# Nanobody variants against a Streptomyces acyltransferase

The target was an acyltransferase from Streptomyces.

Target sequence: MPSTEAPLRLTVAALMHLTGERQADLAAGLGLNQTQISRKQAGTTAWSLSDVDRLSAHYGIPVGDLLVGVKGAPGVVSCCPRRRFFLERDHER

Starting nanobody, numbered sequentially along the chain: QLQLVESGGGLVQAGGSMRLSCAASRNIGTYLVGWHRQAPGKQRELVAKILGGSTNYADSVKGRFTISRDNTKNTVYLQMNSLKVEDTAVYYCAALDILYEEDYWGQGTQVTVSS

Here is the predicted structure of the unmutated complex.
Amino acid sequence: MPSTEAPLRLTVAALMHLTGERQADLAAGLGLNQTQISRKQAGTTAWSLSDVDRLSAHYGIPVGDLLVGVKGAPGVVSCCPRRRFFLERDHER
Amino acid sequence: QLQLVESGGGLVQAGGSMRLSCAASRNIGTYLVGWHRQAPGKQRELVAKILGGSTNYADSVKGRFTISRDNTKNTVYLQMNSLKVEDTAVYYCAALDILYEEDYWGQGTQVTVSS
């Protein structure tokens, strides 16, 4: 497999965008602190397998779906930047 | 296909409480579910949303409204307390399948807050 260090970071960023969570909010949900989230999202510390389990429990999304996120064509990329579905109003450009 | 049916709307006095329900025809535990509202002459706006254990609210309803879900009943709730006349709107339940970017909407339920 090609390197996958970035895909989970992108998936987490997209999920936080969808939910409106800040890093401190996600940290609380995962039983981590904000500094740990910041380092994981900056790529200076890896998201561990136990972290993926915590993400799965937090979002209610199976581990397999989390790991396929950016690799899955329908996924996270299309949902967040252009769909304002759950933000303020429904408008497509 | 997924069907969403809202219920619980009606007339309520200002300061009162009301709970809306959004019943889904199948499991939506992995969906991003939200309540939106549209007052006459206004744009539809997001009120609250839930994905797993994560919830978020519009500033205008924080502290007064609570979104929750019961996955055993495939139902999402919006508990609305301390209602104001400004909360009068048609309330819509919406669910997004984040993996396939398919969204589903209910028919809406009217909430009217009288002073």
């Amino acid at each position: 497999m090609p390197s996958t260090e970035a895909p989970l970071r992108l998936t987490v960023a997209a999920l936080m965008h969808l939910t409106g969570e800040r890093q401190a909010d996600l940290a609380a949900g995962l039983g981590l602190n904000q500094t740990q989230i910041s380092r994981k999202q900056a790529g200076t510390t890896a998201w561990s397998l136990s972290d993926v389990d915590r993400l799965s429990a937090h979002y209610g999304i199976p581990v397999g779906d989390l790991l396929v996120g950016v690799k899955g064509a329908p996924g996270v990329v299309s949902c967040c930047p252009r769909r304002r579905f759950f933000l303020e109003r429904d408008h497509e450009r | 296909q997924l069907q969403l049916v809202e219920s619980g709307g009606g007339l309520v006095q200002a300061g009162g409480s009301m709970r809306l329900s959004c019943a889904a025809s199948r499991n939506i535990g992995t969906y991003l579910v939200g309540w939106h509202r549209q007052a006459p002459g206004k744009q539809r706006e997001l009120v609250a949303k839930i994905l797993g254990g994560s919830t978020n609210y519009a500033d205008s309803v924080k502290g007064r409204f609570t979104i929750s879900r019961d996955n055993t009943k495939n139902t999402v709730y919006l508990q609305m307390n301390s209602l104001k006349v400004e909360d009068t709107a048609v309330y819509y339940c919406a669910a997004l399948d984040i993996l396939y970017e398919e969204d589903y909407w209910g028919q809406g339920t009217q909430v009217t807050v009288s002073s």

All structures and outcomes here were computed, and none was measured.

## 1. L32V and Y100R

With L32V in CDR1 and Y100R in CDR3, predicted affinity was lower than for the starting design, which remained the template. Binder L32 had rested against target L18 and F86, whereas Y100 had no lasting contact. The variant could not be placed reliably. Valine may have been too short to reach that hydrophobic pair, but the changes were not tested separately.

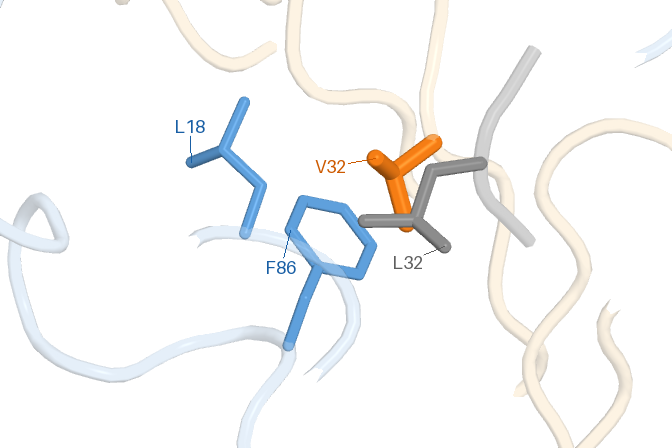
L32V beside target L18 and F86, with the old side chain in gray, the new one in orange and target residues in blue. Here and below, any dashes link polar atoms that lie close in one sampled model; only those that persist from model to model count as bonds in the text.

## 2. D103S

The CDR3 change D103S left predicted affinity about the same and was not kept. Aspartate had formed a salt bridge with target R83, while serine only grazed target R82 and F86. Binder H36 also lost its hydrogen bond to the backbone of target F85. Neither interaction appeared essential in this template.

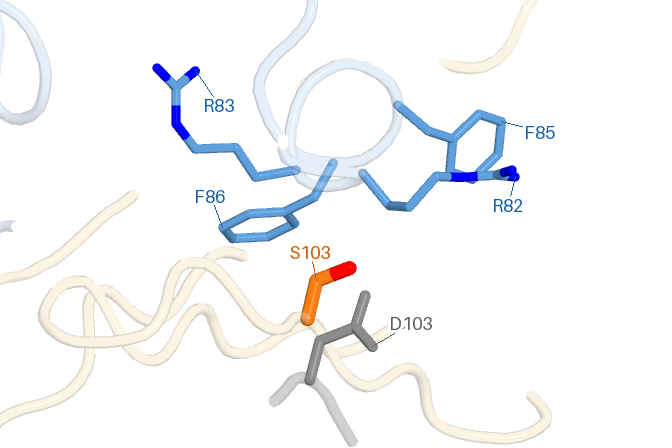
D103S with target R82, R83, F85 and F86.

## 3. G34Y and A95M

The variant carrying G34Y in CDR1 and A95M in CDR3 was expected to be a weaker binder and was set aside. Both original residues had brushed target F86, and no dependable complex emerged after their replacement. One or both larger side chains may have crowded the space around that ring or disturbed the nanobody's own packing.

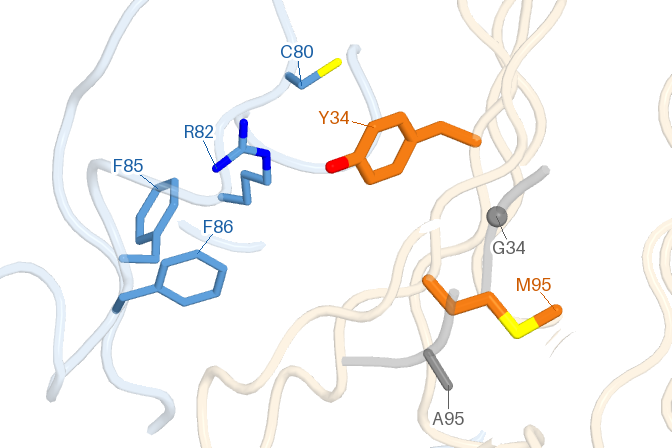
G34Y and A95M near target C80, R82, F85 and F86.

## 4. L51N, N56Y, A94M and Y100M

Combining L51N and N56Y in CDR2 with A94M and Y100M in CDR3 gave much lower predicted affinity, so the template stood. Binder L51 had lain against target T19 and Y59, binder N56 had hydrogen-bonded to the backbone of target T19 and G20, and binder A94 had met target F86. The variant's placement was uncertain. Lost hydrophobic packing and added bulk were both plausible causes.

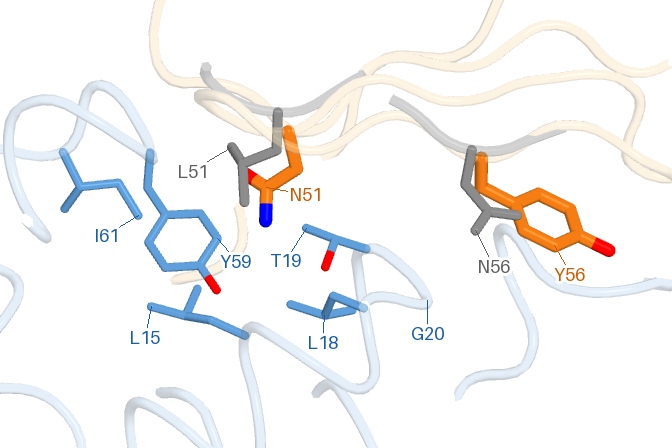
L51N and N56Y laid onto the template's pose, near target L18, T19, G20 and Y59.

## 5. E101D

After E101D in CDR3, predicted affinity was much higher, and this variant became the template. Glutamate had touched target C79 and hydrogen-bonded to its backbone. Aspartate instead sat against target C80 and R82. Binder D103 also settled against target R82, moving its salt bridge there from R83. Because the change preserved charge, the gain probably came from geometry, with the shorter acid fitting better beside the arginine.

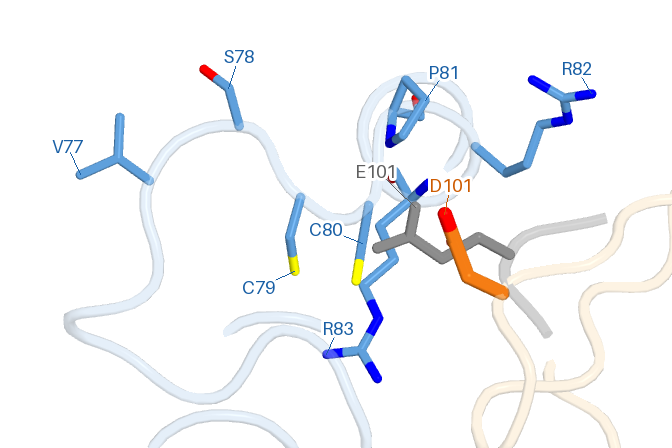
E101D alongside target C79, C80, R82 and R83.

## 6. D97S

D97S in CDR3 was expected to make a much weaker binder and was not adopted. Binder D97 had made no persistent contact with the target, yet the variant had no reliable binding orientation. The contacts did not explain this result.

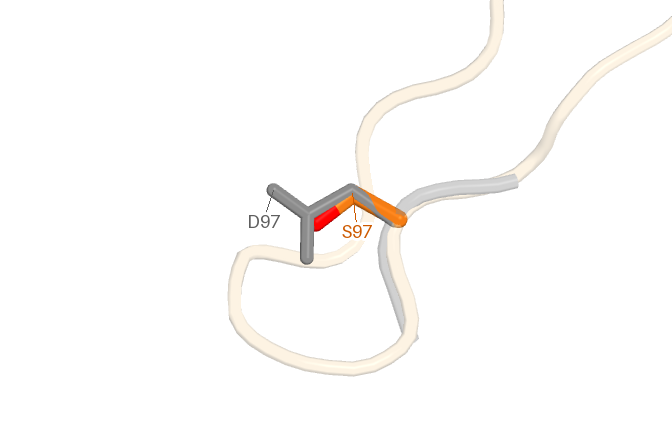
D97S laid onto the template's pose, with no target residue close enough to be drawn.

## 7. I98V

Predicted affinity was essentially unchanged by I98V in CDR3, and the template was retained. Isoleucine had contacted target L18 and used its backbone to hydrogen-bond with target R83. Valine lacked that bond but touched target L15 and L18. Elsewhere, binder K49 gained contact with target F86, and binder D101 lost contact with target C80. The leucine patch seemed to accept either aliphatic side chain.

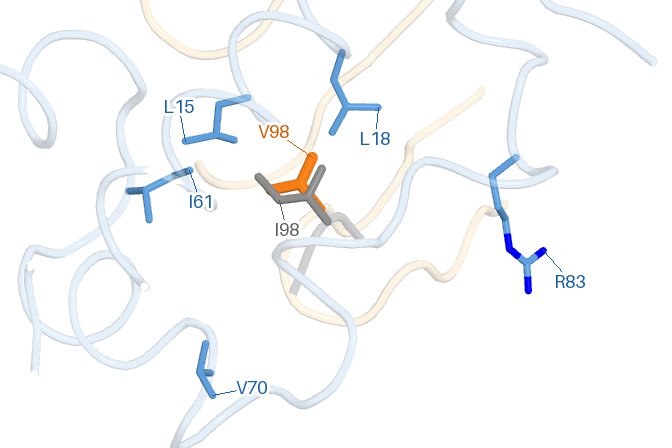
I98V among target L15, L18, I61, V70 and R83.

## 8. Y100Q and D103Q

Together, the CDR3 changes Y100Q and D103Q made little difference to predicted affinity and were not carried forward. Binder Q100 leaned on target K71, which tyrosine had only skimmed. Position 103 traded its packing and salt bridge with target R82 for contact with target F86. Binder H36 also reached that ring, and binder S54 gained a hydrogen bond to target E21. These gains may have offset the losses.

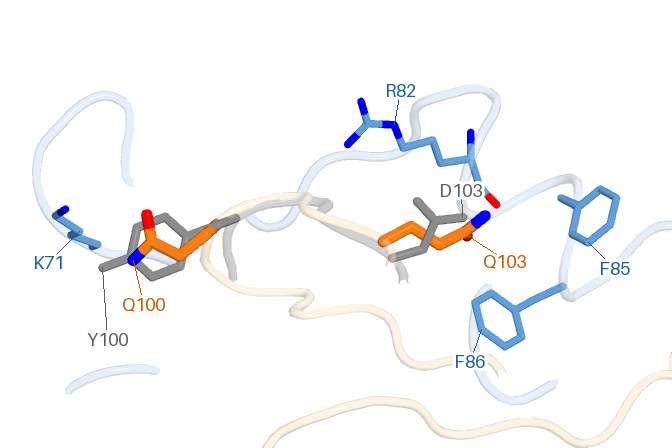
D103Q and Y100Q with target K71, R82, F85 and F86.

## 9. L96D

The single CDR3 change L96D lowered predicted affinity sharply, and the template kept its leucine. Binder L96 had nestled against target R82, R83 and F86, but aspartate retained only F86, and the nanobody shifted. Binder A94 lost target F86 and binder D103 lost target R82, although CDR2 gained hydrogen bonds. Despite the nearby positive charges, this site appeared to favor a nonpolar group against the aromatic ring and the arginines' hydrocarbon stems.

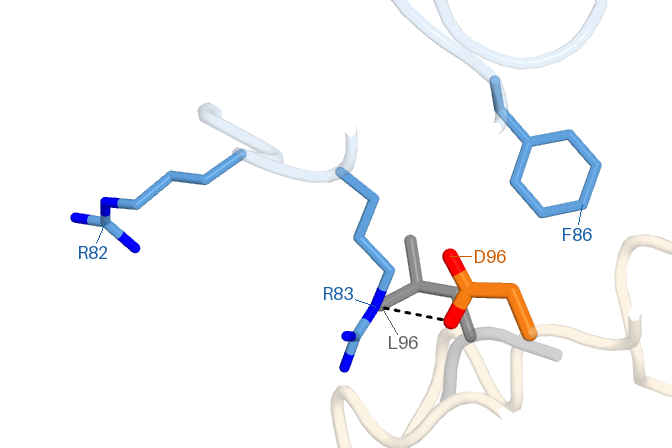
L96D next to target R82, R83 and F86.

## 10. L32I and D101E

Pairing L32I in CDR1 with the reversion D101E in CDR3 produced a much weaker predicted binder, which was dropped. Binder L32 had contacted target L18 and F86, and binder D101 had contacted target C80 and R82. No trustworthy placement was found for the variant. Undoing the gain of variant 5 probably contributed, and isoleucine's different branching may have added to the cost.

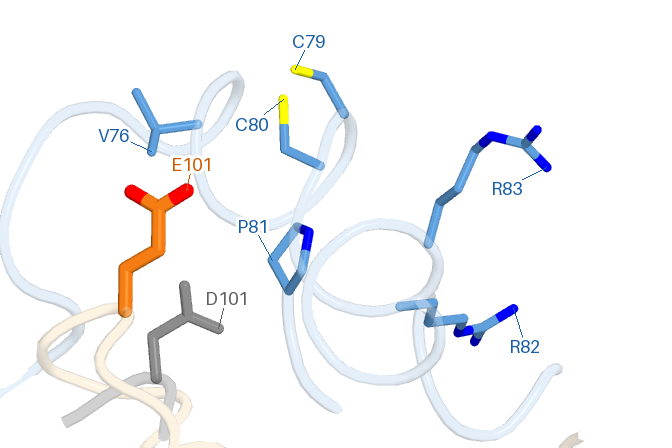
D101E near target C79, C80, R82 and R83.

## 11. G29T, G53R, D97S and D103S

With G29T in CDR1, G53R in CDR2, and D97S and D103S in CDR3, predicted affinity was higher, and all four changes entered the template. Binder R53 kept the backbone-to-backbone hydrogen bond with target H58 and added packing against target A57. Binder T29 only brushed target Y59 and G60, while binder S103 stayed against target R82 without a salt bridge.

The added packing may have helped, but no change could be credited alone. Binder S97 still had no stable target contact, so the penalty seen in variant 6 apparently depended on the surrounding sequence.

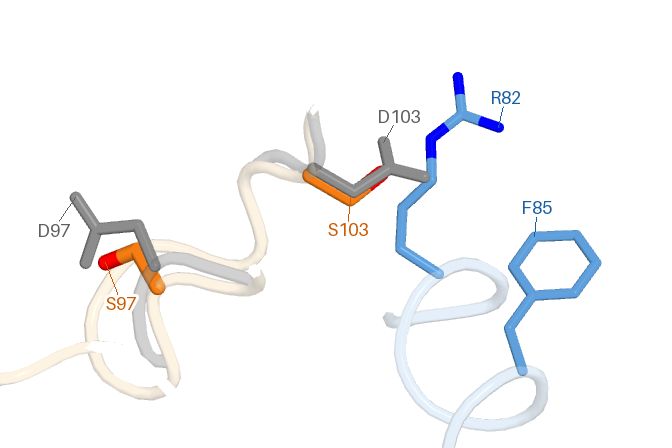
D103S and D97S with target R82 and F85.

## 12. T29S, R53W, N56Y and L96E

The variant with T29S in CDR1, R53W and N56Y in CDR2, and L96E in CDR3 had much lower predicted affinity and was discarded. Binder S29 remained peripheral, and W53 kept the backbone bond to target H58 but lost target A57. Binder Y56 rested on target G20, giving up asparagine's hydrogen bonds.

Binder E96 retained target F86 and bonded to the backbone of target F85, but both it and binder I98 lost target R83. The result echoed L96D, suggesting again that an acid suited position 96 poorly, though the other changes could have contributed.

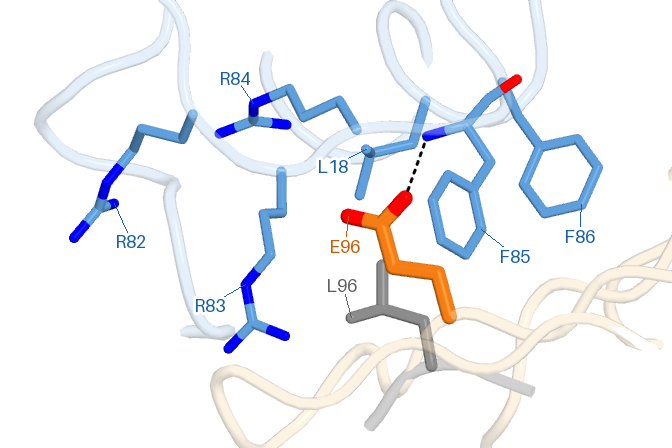
L96E among target L18, R82, R83, F85 and F86.

## 13. I98V and S103I

I98V and S103I, both in CDR3, were expected to give a stronger binder, which became the template. Binder V98 lost target L15 but kept target L18 and its own backbone bond to target R83. Binder I103 touched target F85 as well as R82, and binder L96 regained target R82. Binder H36 moved its packing from target F85 to F86 and bonded to the F85 backbone, while binder N56 lost its bond to target T19.

Since I98V alone had been neutral in an earlier template, the added hydrophobic surface at 103 was a plausible contributor, although the pair may have acted together.

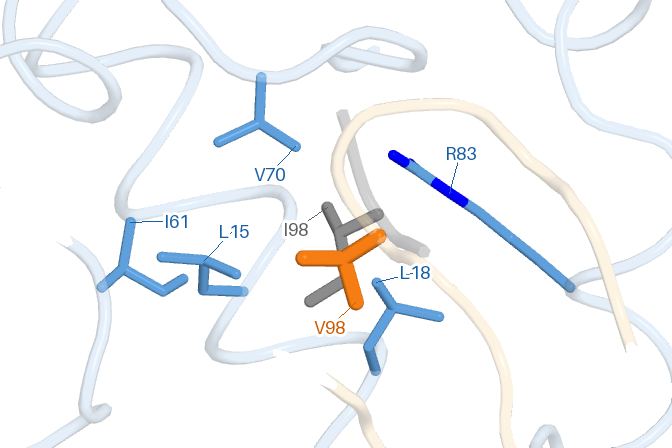
I98V with target L15, L18, I61, V70 and R83.

## 14. V33F, L96D, L99N and D101I

Predicted affinity was far lower with V33F in CDR1 and L96D, L99N and D101I in CDR3, and none was retained. In the template, binder D101 had engaged target R82 through packing, hydrogen bonds and a salt bridge. Binder L99 had touched target D65, and binder V33 had grazed target F86. The variant yielded no credible complex. It repeated the unfavorable L96D and removed the acid at 101, either of which might have unsettled CDR3.

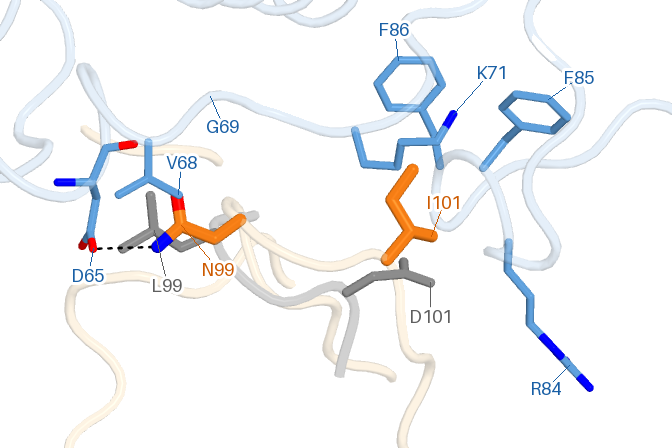
D101I and L99N with target D65, K71, R84, F85 and F86.

## 15. L32T, L51V, V98Y and I103V

The combination of L32T in CDR1, L51V in CDR2, and V98Y and I103V in CDR3 was expected to be a much weaker binder, leaving the template in place. The nanobody adopted a different orientation. Binder T32 and Y98 both contacted target F86, and neither held the earlier packing on target L18. Binder V51 left target T19 and Y59 and only skimmed L18, while binder V103 had no lasting contact. Shrinking three hydrophobic side chains and enlarging another probably spoiled the match in shape.

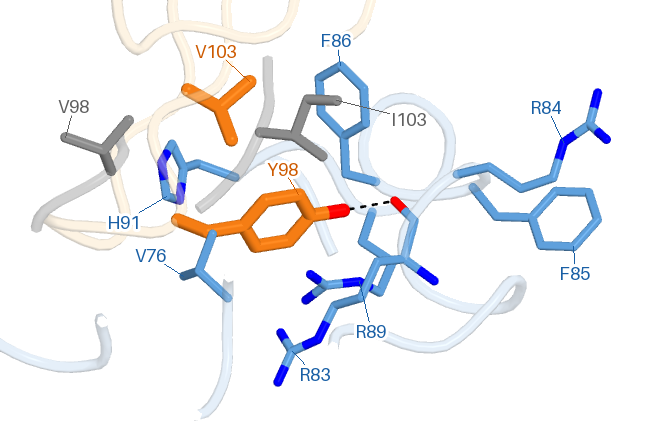
V98Y and I103V near target R83, R84, F85 and F86.

## 16. K49F and L51I

The CDR2 changes K49F and L51I made predicted affinity much lower and were not kept. Binder K49 had hydrogen-bonded to the backbones of target L18 and F86, linking two segments of the site, and binder L51 had rested on target T19 and Y59. The variant could not be positioned with confidence. Phenylalanine's inability to donate those bonds was a likely cause, though L51I was not tested alone.

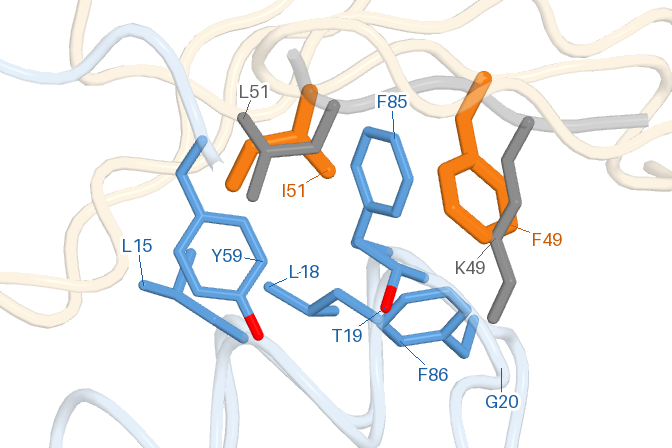
K49F and L51I beside target L18, T19, Y59 and F86.

## The final design and what the predictions favored

Variant 13 was the best overall, with a confidently modelled interface and much higher predicted affinity than the start. It carried G29T, G53R, D97S, I98V, E101D and D103I.

Final sequence: QLQLVESGGGLVQAGGSMRLSCAASRNITTYLVGWHRQAPGKQRELVAKILGRSTNYADSVKGRFTISRDNTKNTVYLQMNSLKVEDTAVYYCAALSVLYDEIYWGQGTQVTVSS

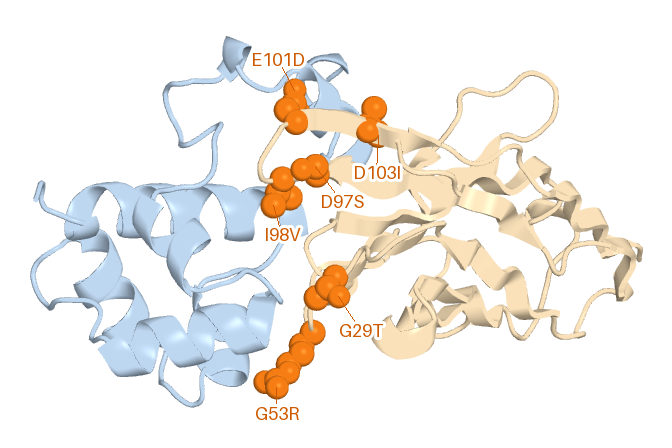
The final complex, with the target in pale blue, the binder in pale orange and side chains that differ from the start as orange spheres.

The predictions favored a close hydrophobic fit around target L18, F85 and F86. Binder L32, H36, L46, A94 and L96 surrounded target F86, while binder I103 and W105 met target F85. Either isoleucine or valine served at binder position 98, against target L18. Position 103 needed no charge, and isoleucine there was favored in combination with V98.

Among polar contacts, the clearest preference was for aspartate over glutamate at binder position 101, beside target R82. The best designs also kept binder K49 as a hydrogen-bond donor to the target backbone, binder L51 against target T19 and Y59, and backbone bonds from binder positions 52 and 53 to target Y59 and H58.

The predictions argued most directly against an acid at binder position 96. On the less certain evidence of combined changes, they also disfavored added bulk at 34, 94 and 95, and replacement of binder L32, K49 or L51. Even a position without target contacts, such as 97, was best changed with caution, since its predicted effect varied with the rest of the sequence.